Researcher: What is the target, and where is the site?

Modeller: It is the quinol monooxygenase YgiN from Silvimonas, or possibly one domain of it. The site spans a helical surface, the loop that follows and nearby strands. All structures and outcomes here are computed predictions, not assay measurements.

Researcher: The target sequence is: MFVQLVQSRLKDPNAHDVYLALTQDMLAWLRVQAGFVAYELYEGDGYFFDRLVWEDESSCRAAADRFMDTGTAFSMLALVQPEIHTLLGEEIVVAAAQPVA

The starting binder, a nanobody, is: QVQLQESGGGLVQAGGSLRLSCTASGRTDKITRMGWFRQAPGKEREFVATVTLRRGSTDYADSVKGRFTISRDNAKNTVYLQMNSLKPEDTAVYYCAALDLAGAFGAEFSFYWGQGTQVTVSS

The two are predicted to dock like this:
Amino acid sequence: MFVQLVQSRLKDPNAHDVYLALTQDMLAWLRVQAGFVAYELYEGDGYFFDRLVWEDESSCRAAADRFMDTGTAFSMLALVQPEIHTLLGEEIVVAAAQPVA
Amino acid sequence: QVQLQESGGGLVQAGGSLRLSCTASGRTDKITRMGWFRQAPGKEREFVATVTLRRGSTDYADSVKGRFTISRDNAKNTVYLQMNSLKPEDTAVYYCAALDLAGAFGAEFSFYWGQGTQVTVSS
Repeated sequence: MFVQLVQSRLKDPNAHDVYLALTQDMLAWLRVQAGFVAYELYEGDGYFFDRLVWEDESSCRAAADRFMDTGTAFSMLALVQPEIHTLLGEEIVVAAAQPVA
Repeated sequence: QVQLQESGGGLVQAGGSLRLSCTASGRTDKITRMGWFRQAPGKEREFVATVTLRRGSTDYADSVKGRFTISRDNAKNTVYLQMNSLKPEDTAVYYCAALDLAGAFGAEFSFYWGQGTQVTVSS
């Protein structure tokens, strides 16, 4: 699995609900892209962080390129600070807590 | 720095047409896309239309699809918004926007706004 992590901060905290509506539009778009596996969105104090899981790196990069052509991407970038942090990587270890006896 | 100048706004009757223009000046060689947002009194600014400057790919808000057409003239660093079949609900200040996108996945960008042009559609 190939993972994209993205951290964004809103320019104006009053845009919170508008931004969340855009993330639903983005998720609807993501669900029909080749190689899409999973999406998680997290909210911290003044920022959002998401995790996009893809079957492979080529699927991730192709989808990202196509997404940047959409009005949804344009609208989301209009609402966030220019300091977006993105990390990309392969899953190496995946583990869950063992049940406590 | 990028400066955006809108023109073409005005008063028009419902069912009429207007064409907005937006010209970019300054460091325009890095602009990857331009587009339009609008803001009606008491409402949040909303997306209207966008075009990528290299590929010419377009996208529209559902509320304007089939009525509005965005186009570009890269030689003039200008985008146009042709607005047909205008409704009173289209009344707003229309803002031009430009995106200078660097790095993969939008990791580095600058987002520029024009001053806005008023469009008023009377019933």

With each chain numbered sequentially, how do they meet?

Modeller: The binder's F37, F47, T50, A97, L99 and F111 surround the target's F74. Its CDR2 faces the target's D65, D69 and G71, while CDR3 reaches toward the loop and strands. This design is our first reference, the best so far against which each mutant is compared. Mutations are always in the binder.

Researcher: Is R33K in CDR1, with D59E in CDR2, expected to increase affinity?

Modeller: No, a large decrease is expected. R33 hydrogen-bonds to the target backbone at M68 and T70, and D59 does so at G71. The mutant cannot be placed reliably. Both mutations keep their charge, so reach or bonding geometry may matter, but their effects cannot be separated.

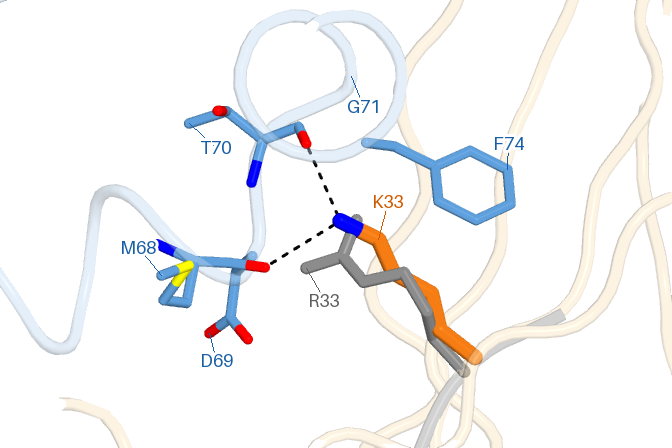
R33K near the target's M68, D69, T70 and F74, with the old side chain gray, the new one orange and target residues blue. These views use one predicted model apiece and draw its polar contacts as dashes; the text counts only contacts that most of the models share.

Researcher: Is the mutant with S57T in CDR2 and F105L and F109L in CDR3 worth pursuing?

Modeller: No, it is predicted to bind worse. T57 still touches the target's D69. However, F105 spans the target's Q4, C60, R61, A64, T86 and L88, whereas leucine reaches only L88. L109 loses the target's V80 and Q81, though it gains a backbone bond with P82. The smaller side chains probably cover too little surface.

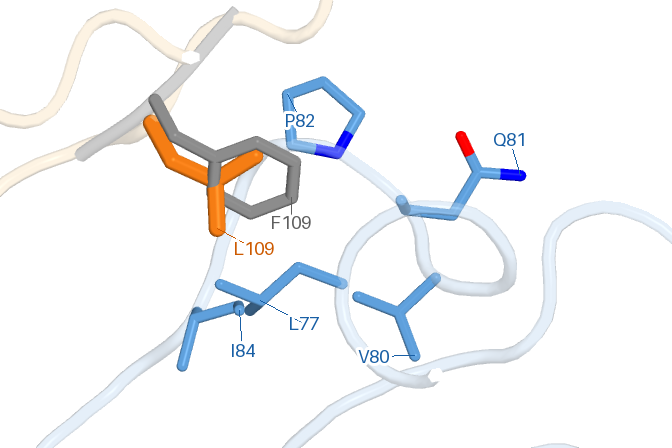
F109L beside the target's L77, V80, Q81, P82 and I84.

Researcher: Do D59P and F109M reduce predicted binding?

Modeller: Yes, they reduce it. Proline touches the target's T70 and G71 but loses aspartate's hydrogen bond. M109 keeps most of the ring's contacts and adds a backbone bond with the target's P82, but loses Q81. Either mutation could be responsible.

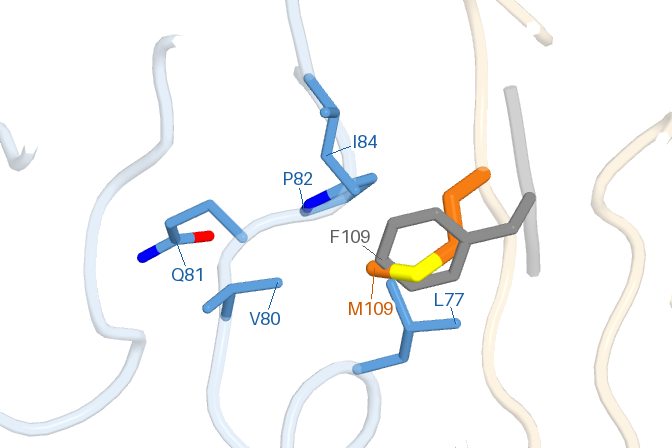
F109M among the target's L77, V80, P82 and I84.

Researcher: Does F109Y strengthen the binder's modelled hold?

Modeller: No, it stays roughly where it was. Tyrosine hydrogen-bonds to the target backbone at L77 and V80, but gives up packing against V80 and Q81. The trade seems even, and the reference stands.

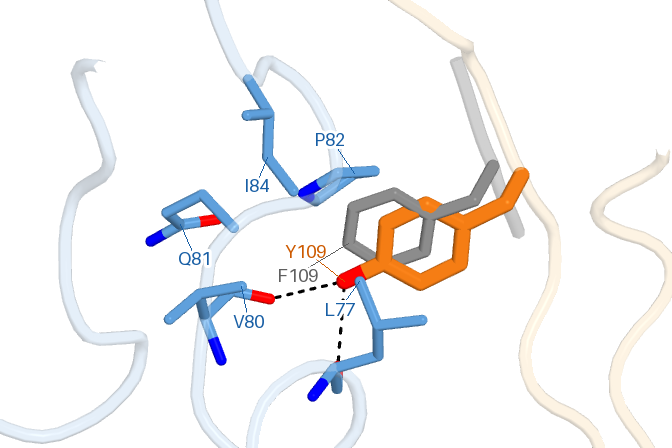
F109Y with the target's L77, V80, P82 and I84.

Researcher: How would you classify D59N with F105E?

Modeller: Affinity-reducing, by prediction. N59 keeps the bond to the target's G71, but E105 finds no lasting contact, and the binder's T52 and S57 leave the target's D69. A carboxylate is probably a poor substitute for a ring on this partly nonpolar patch, even with the target's R61 there.

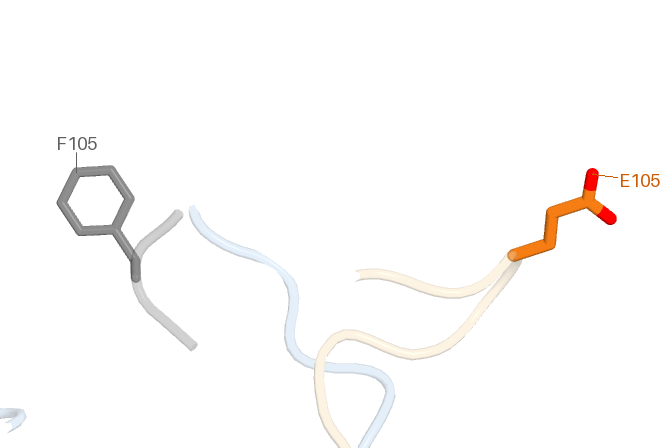
F105E, with the old binder laid onto the new pose and no target residue close enough to draw.

Researcher: Is A107T, in CDR3, expected to increase affinity?

Modeller: Yes, an increase is expected, and this mutant becomes the reference. Alanine only grazes the target's P82 and I84, while T107 forms a backbone-to-backbone hydrogen bond with I84. The binder's F109 gains another with P82, and its A104 meets the target's A64, although R33 loses its bond to the target's T70. Threonine favors an extended backbone, which may help align CDR3 with the target's chain.

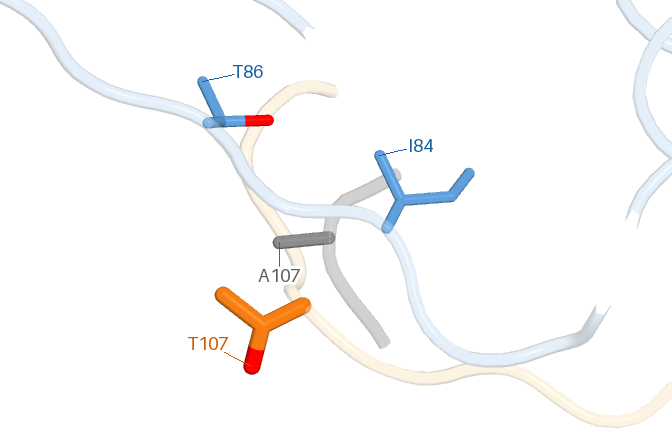
A107T next to the target's I84 and T86.

Researcher: Is F111P, also in CDR3, worth pursuing?

Modeller: No, it is predicted to bind far worse, with no dependable placement on the target. F111 lies against the target's F74, L77 and A78. Proline removes that ring and constrains the backbone, so both packing and loop shape may suffer.

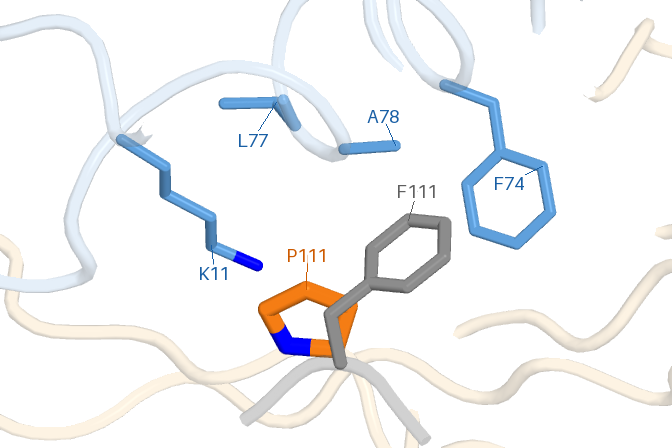
F111P near the target's F74, L77 and A78.

Researcher: Do A104K, F109M and F111W together reduce predicted binding?

Modeller: Yes, greatly. K104 loses alanine's contact with the target's A64 and settles nowhere. M109 loses the target's Q81 and the backbone bond to P82. W111 keeps the old contacts and adds a bond to the target's L77 backbone, but the binder's A97 leaves the target's F74. Extra bulk may disturb the fit, though no single mutation can be blamed.

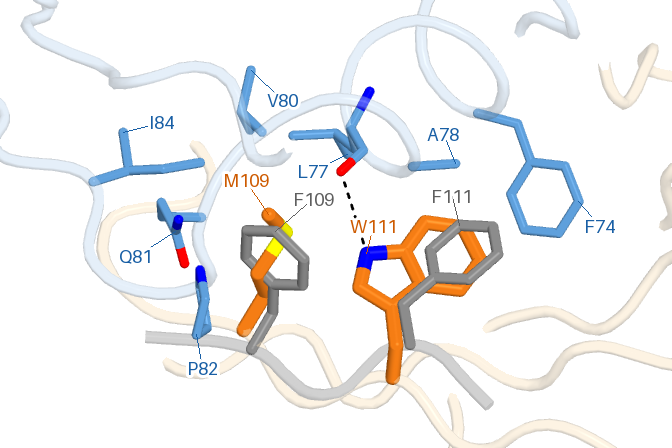
F109M and F111W along the target's F74, L77, A78, P82 and I84.

Researcher: Does T52Y in CDR2, with F109L, strengthen the modelled hold?

Modeller: No, it gets weaker. T52 rests against the target's D69, which the larger tyrosine hardly reaches. L109 keeps the backbone bond with the target's P82 but again loses V80 and Q81. Both losses could contribute.

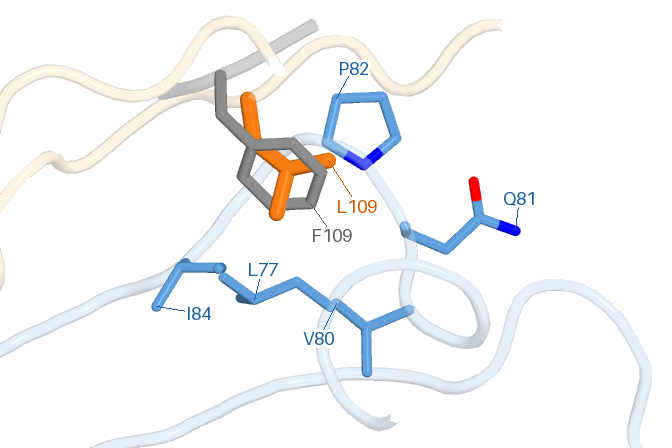
F109L against the target's L77, V80, Q81, P82 and I84.

Researcher: How would you classify G35E in CDR1 with L101K in CDR3?

Modeller: Strongly affinity-reducing, by prediction, and no trustworthy complex emerges. G35 lies at the edge of the target's F74, and L101 only brushes its M68 and L77. Both mutations put charge beside nonpolar side chains, where shedding water is likely costly.

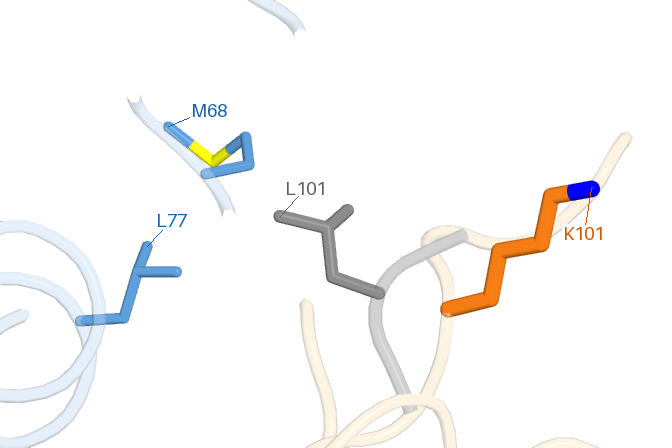
L101K near the target's M68 and L77, with the mutant laid onto the earlier design's pose.

Researcher: Is R33N with T107S expected to increase affinity?

Modeller: No, little change is expected, so the reference keeps R33 and T107. Asparagine preserves the bond to the target's M68 backbone and touches F74, suggesting that position 33 can do without a charge. S107 loses the backbone bond to the target's I84, so a gain and a loss might be cancelling.

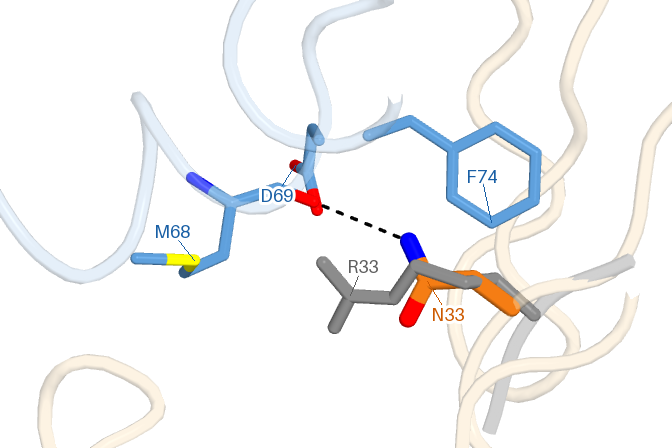
R33N beside the target's M68, D69 and F74.

Researcher: Is F105H worth pursuing?

Modeller: No, it is predicted to bind worse. In the reference, F105 lies against the target's Q4, R61, A64 and L88. Histidine trades that packing for a hydrogen bond to R61, which apparently does not repay the loss.

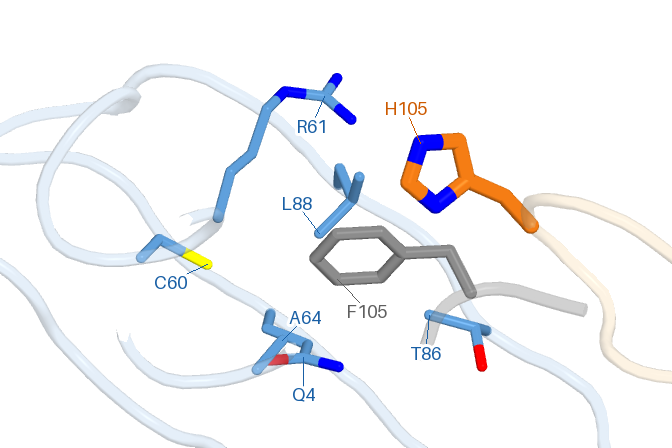
F105H by the target's Q4, R61, A64 and L88.

Researcher: Does F105W reduce predicted binding?

Modeller: Yes, it reduces it. Tryptophan keeps the target's R61, A64 and L88 and exchanges Q4 for T86. Such similar contacts do not explain the drop, though the larger ring may fit less comfortably.

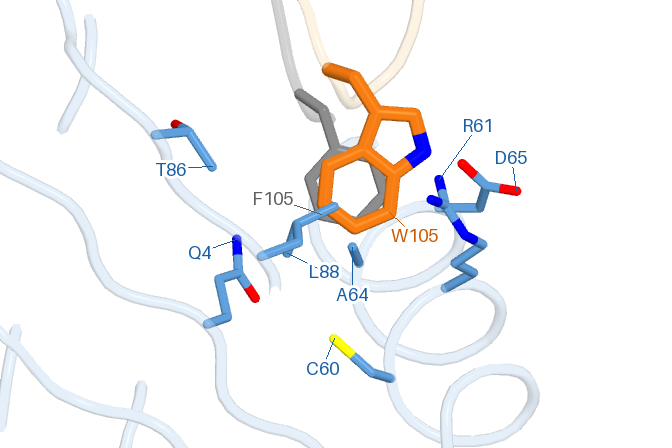
F105W among the target's Q4, R61, A64, T86 and L88.

Researcher: Do R33Y and F105M strengthen the modelled hold?

Modeller: No, it gets much weaker. Y33 keeps the bond to the target's M68, adds one to the D69 backbone and touches F74. But M105 reaches only the target's A64 and L88, and the binder's F109 loses its backbone bond with P82. Losing phenylalanine at 105 fits the earlier declines, although tyrosine may share the blame.

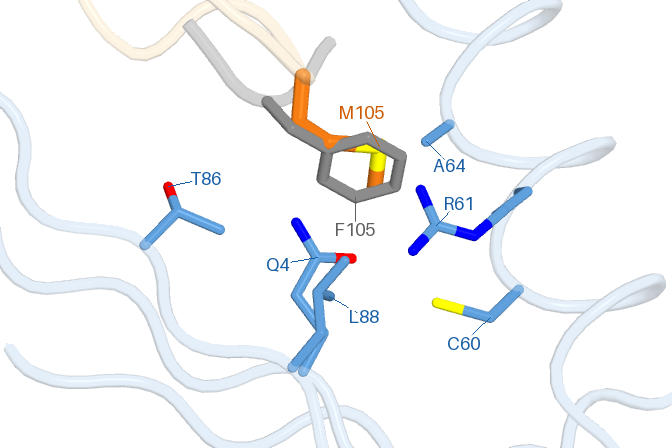
F105M with the target's Q4, R61, A64 and L88.

Researcher: How would you classify L101I, T107H and E108K, all in CDR3?

Modeller: Affinity-enhancing, by prediction, and all three enter the reference. I101 sits against the target's M68 and L77, which leucine only skims. H107 keeps the backbone bond with the target's I84 and adds a bond to the T86 backbone. E108 lies near the target's like-charged E83, whereas K108 makes contact with it, presumably easing repulsion. Each could help, but none is isolated.

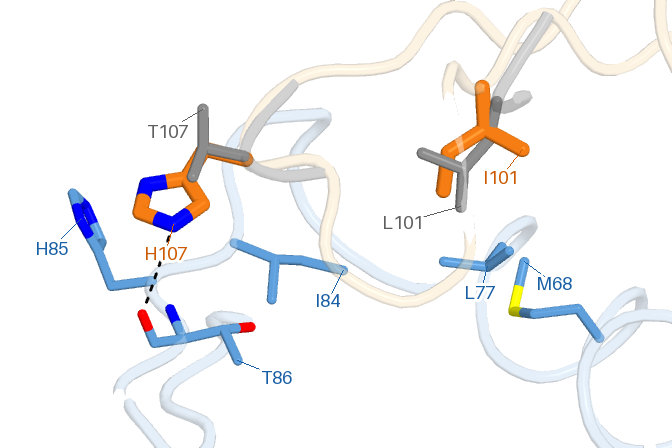
T107H and L101I with the target's M68, L77, I84 and T86.

Researcher: Is G106D, in the same loop, expected to increase affinity?

Modeller: No, essentially no change is expected, and glycine stays. Both residues make only glancing contact with the target's I84, so the new charge probably has little to act on.

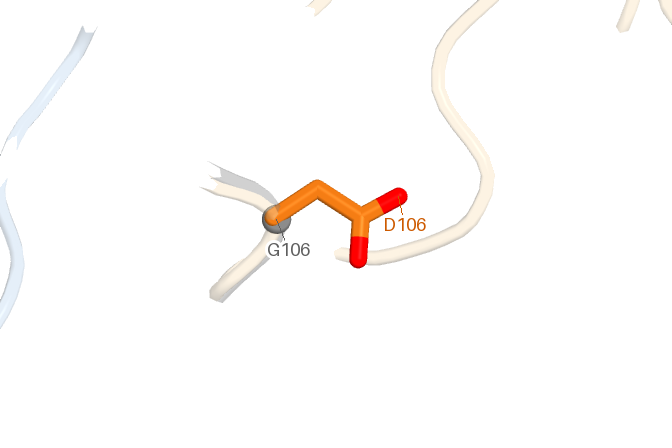
G106D, with no target residue close enough to draw.

Researcher: Is R33H with G106S worth pursuing?

Modeller: Yes, it is predicted to bind better and becomes the reference. H33 keeps the bond to the target's M68 backbone and the contact with F74, but gives up arginine's packing against M68 and salt bridge with D69. S106 remains peripheral. Elsewhere, the binder's R55 gains a salt bridge with the target's D65, S57 bonds to D69 and F105 reaches C60, while K108 leaves E83. The benefit may come from this resettling, and neither mutation can be credited alone.

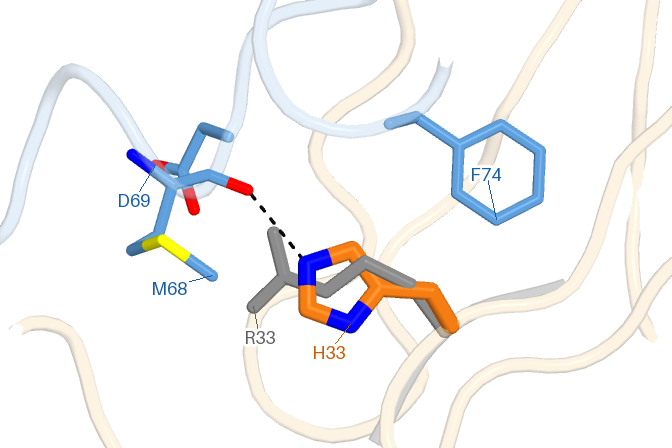
R33H near the target's M68, D69 and F74.

Researcher: Which design is best overall?

Modeller: That one, carrying R33H, L101I, G106S, A107H and E108K relative to the start. It is predicted to bind far better than the starting nanobody, and its interface is modelled with confidence.

Its sequence is: QVQLQESGGGLVQAGGSLRLSCTASGRTDKITHMGWFRQAPGKEREFVATVTLRRGSTDYADSVKGRFTISRDNAKNTVYLQMNSLKPEDTAVYYCAALDIAGAFSHKFSFYWGQGTQVTVSS

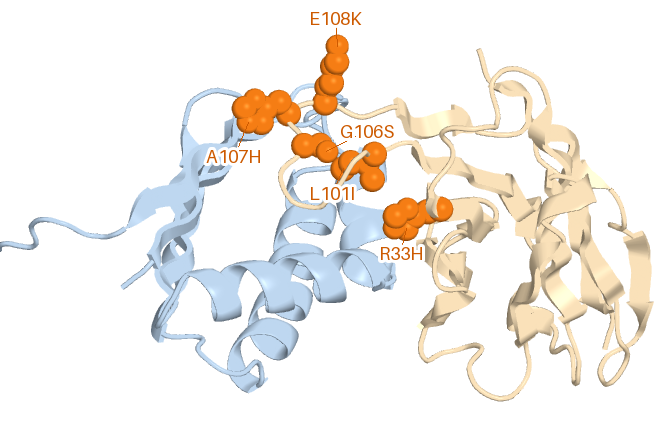
The whole final complex, with the target pale blue, the binder pale orange and side chains that differ from the start as orange spheres.

Researcher: What does this target want from a binder?

Modeller: The predictions favor a largely nonpolar cradle for the target's F74, L77 and A78, supplied by the binder's F37, F47, T50, A97, L99, F111 and W113, with I101 against the target's M68. They favor phenylalanine at binder position 105, across the target's R61, A64 and L88, and phenylalanine or tyrosine at 109, beside its P82 and I84. Threonine or histidine at 107 supports backbone pairing with the target's I84.

On the polar side, the best design uses H33 and D59 to bond to the target backbone, and R55 and S57 to meet its acidic D65 and D69. Position 106 appears tolerant.

The predictions argue against proline at 111 and against histidine or tryptophan at 105. With less certainty, because these came in combinations, they also disfavor charges at 35, 101, 104 and 105, aliphatic replacements for the rings at 105 and 109, and an acid facing the target's E83.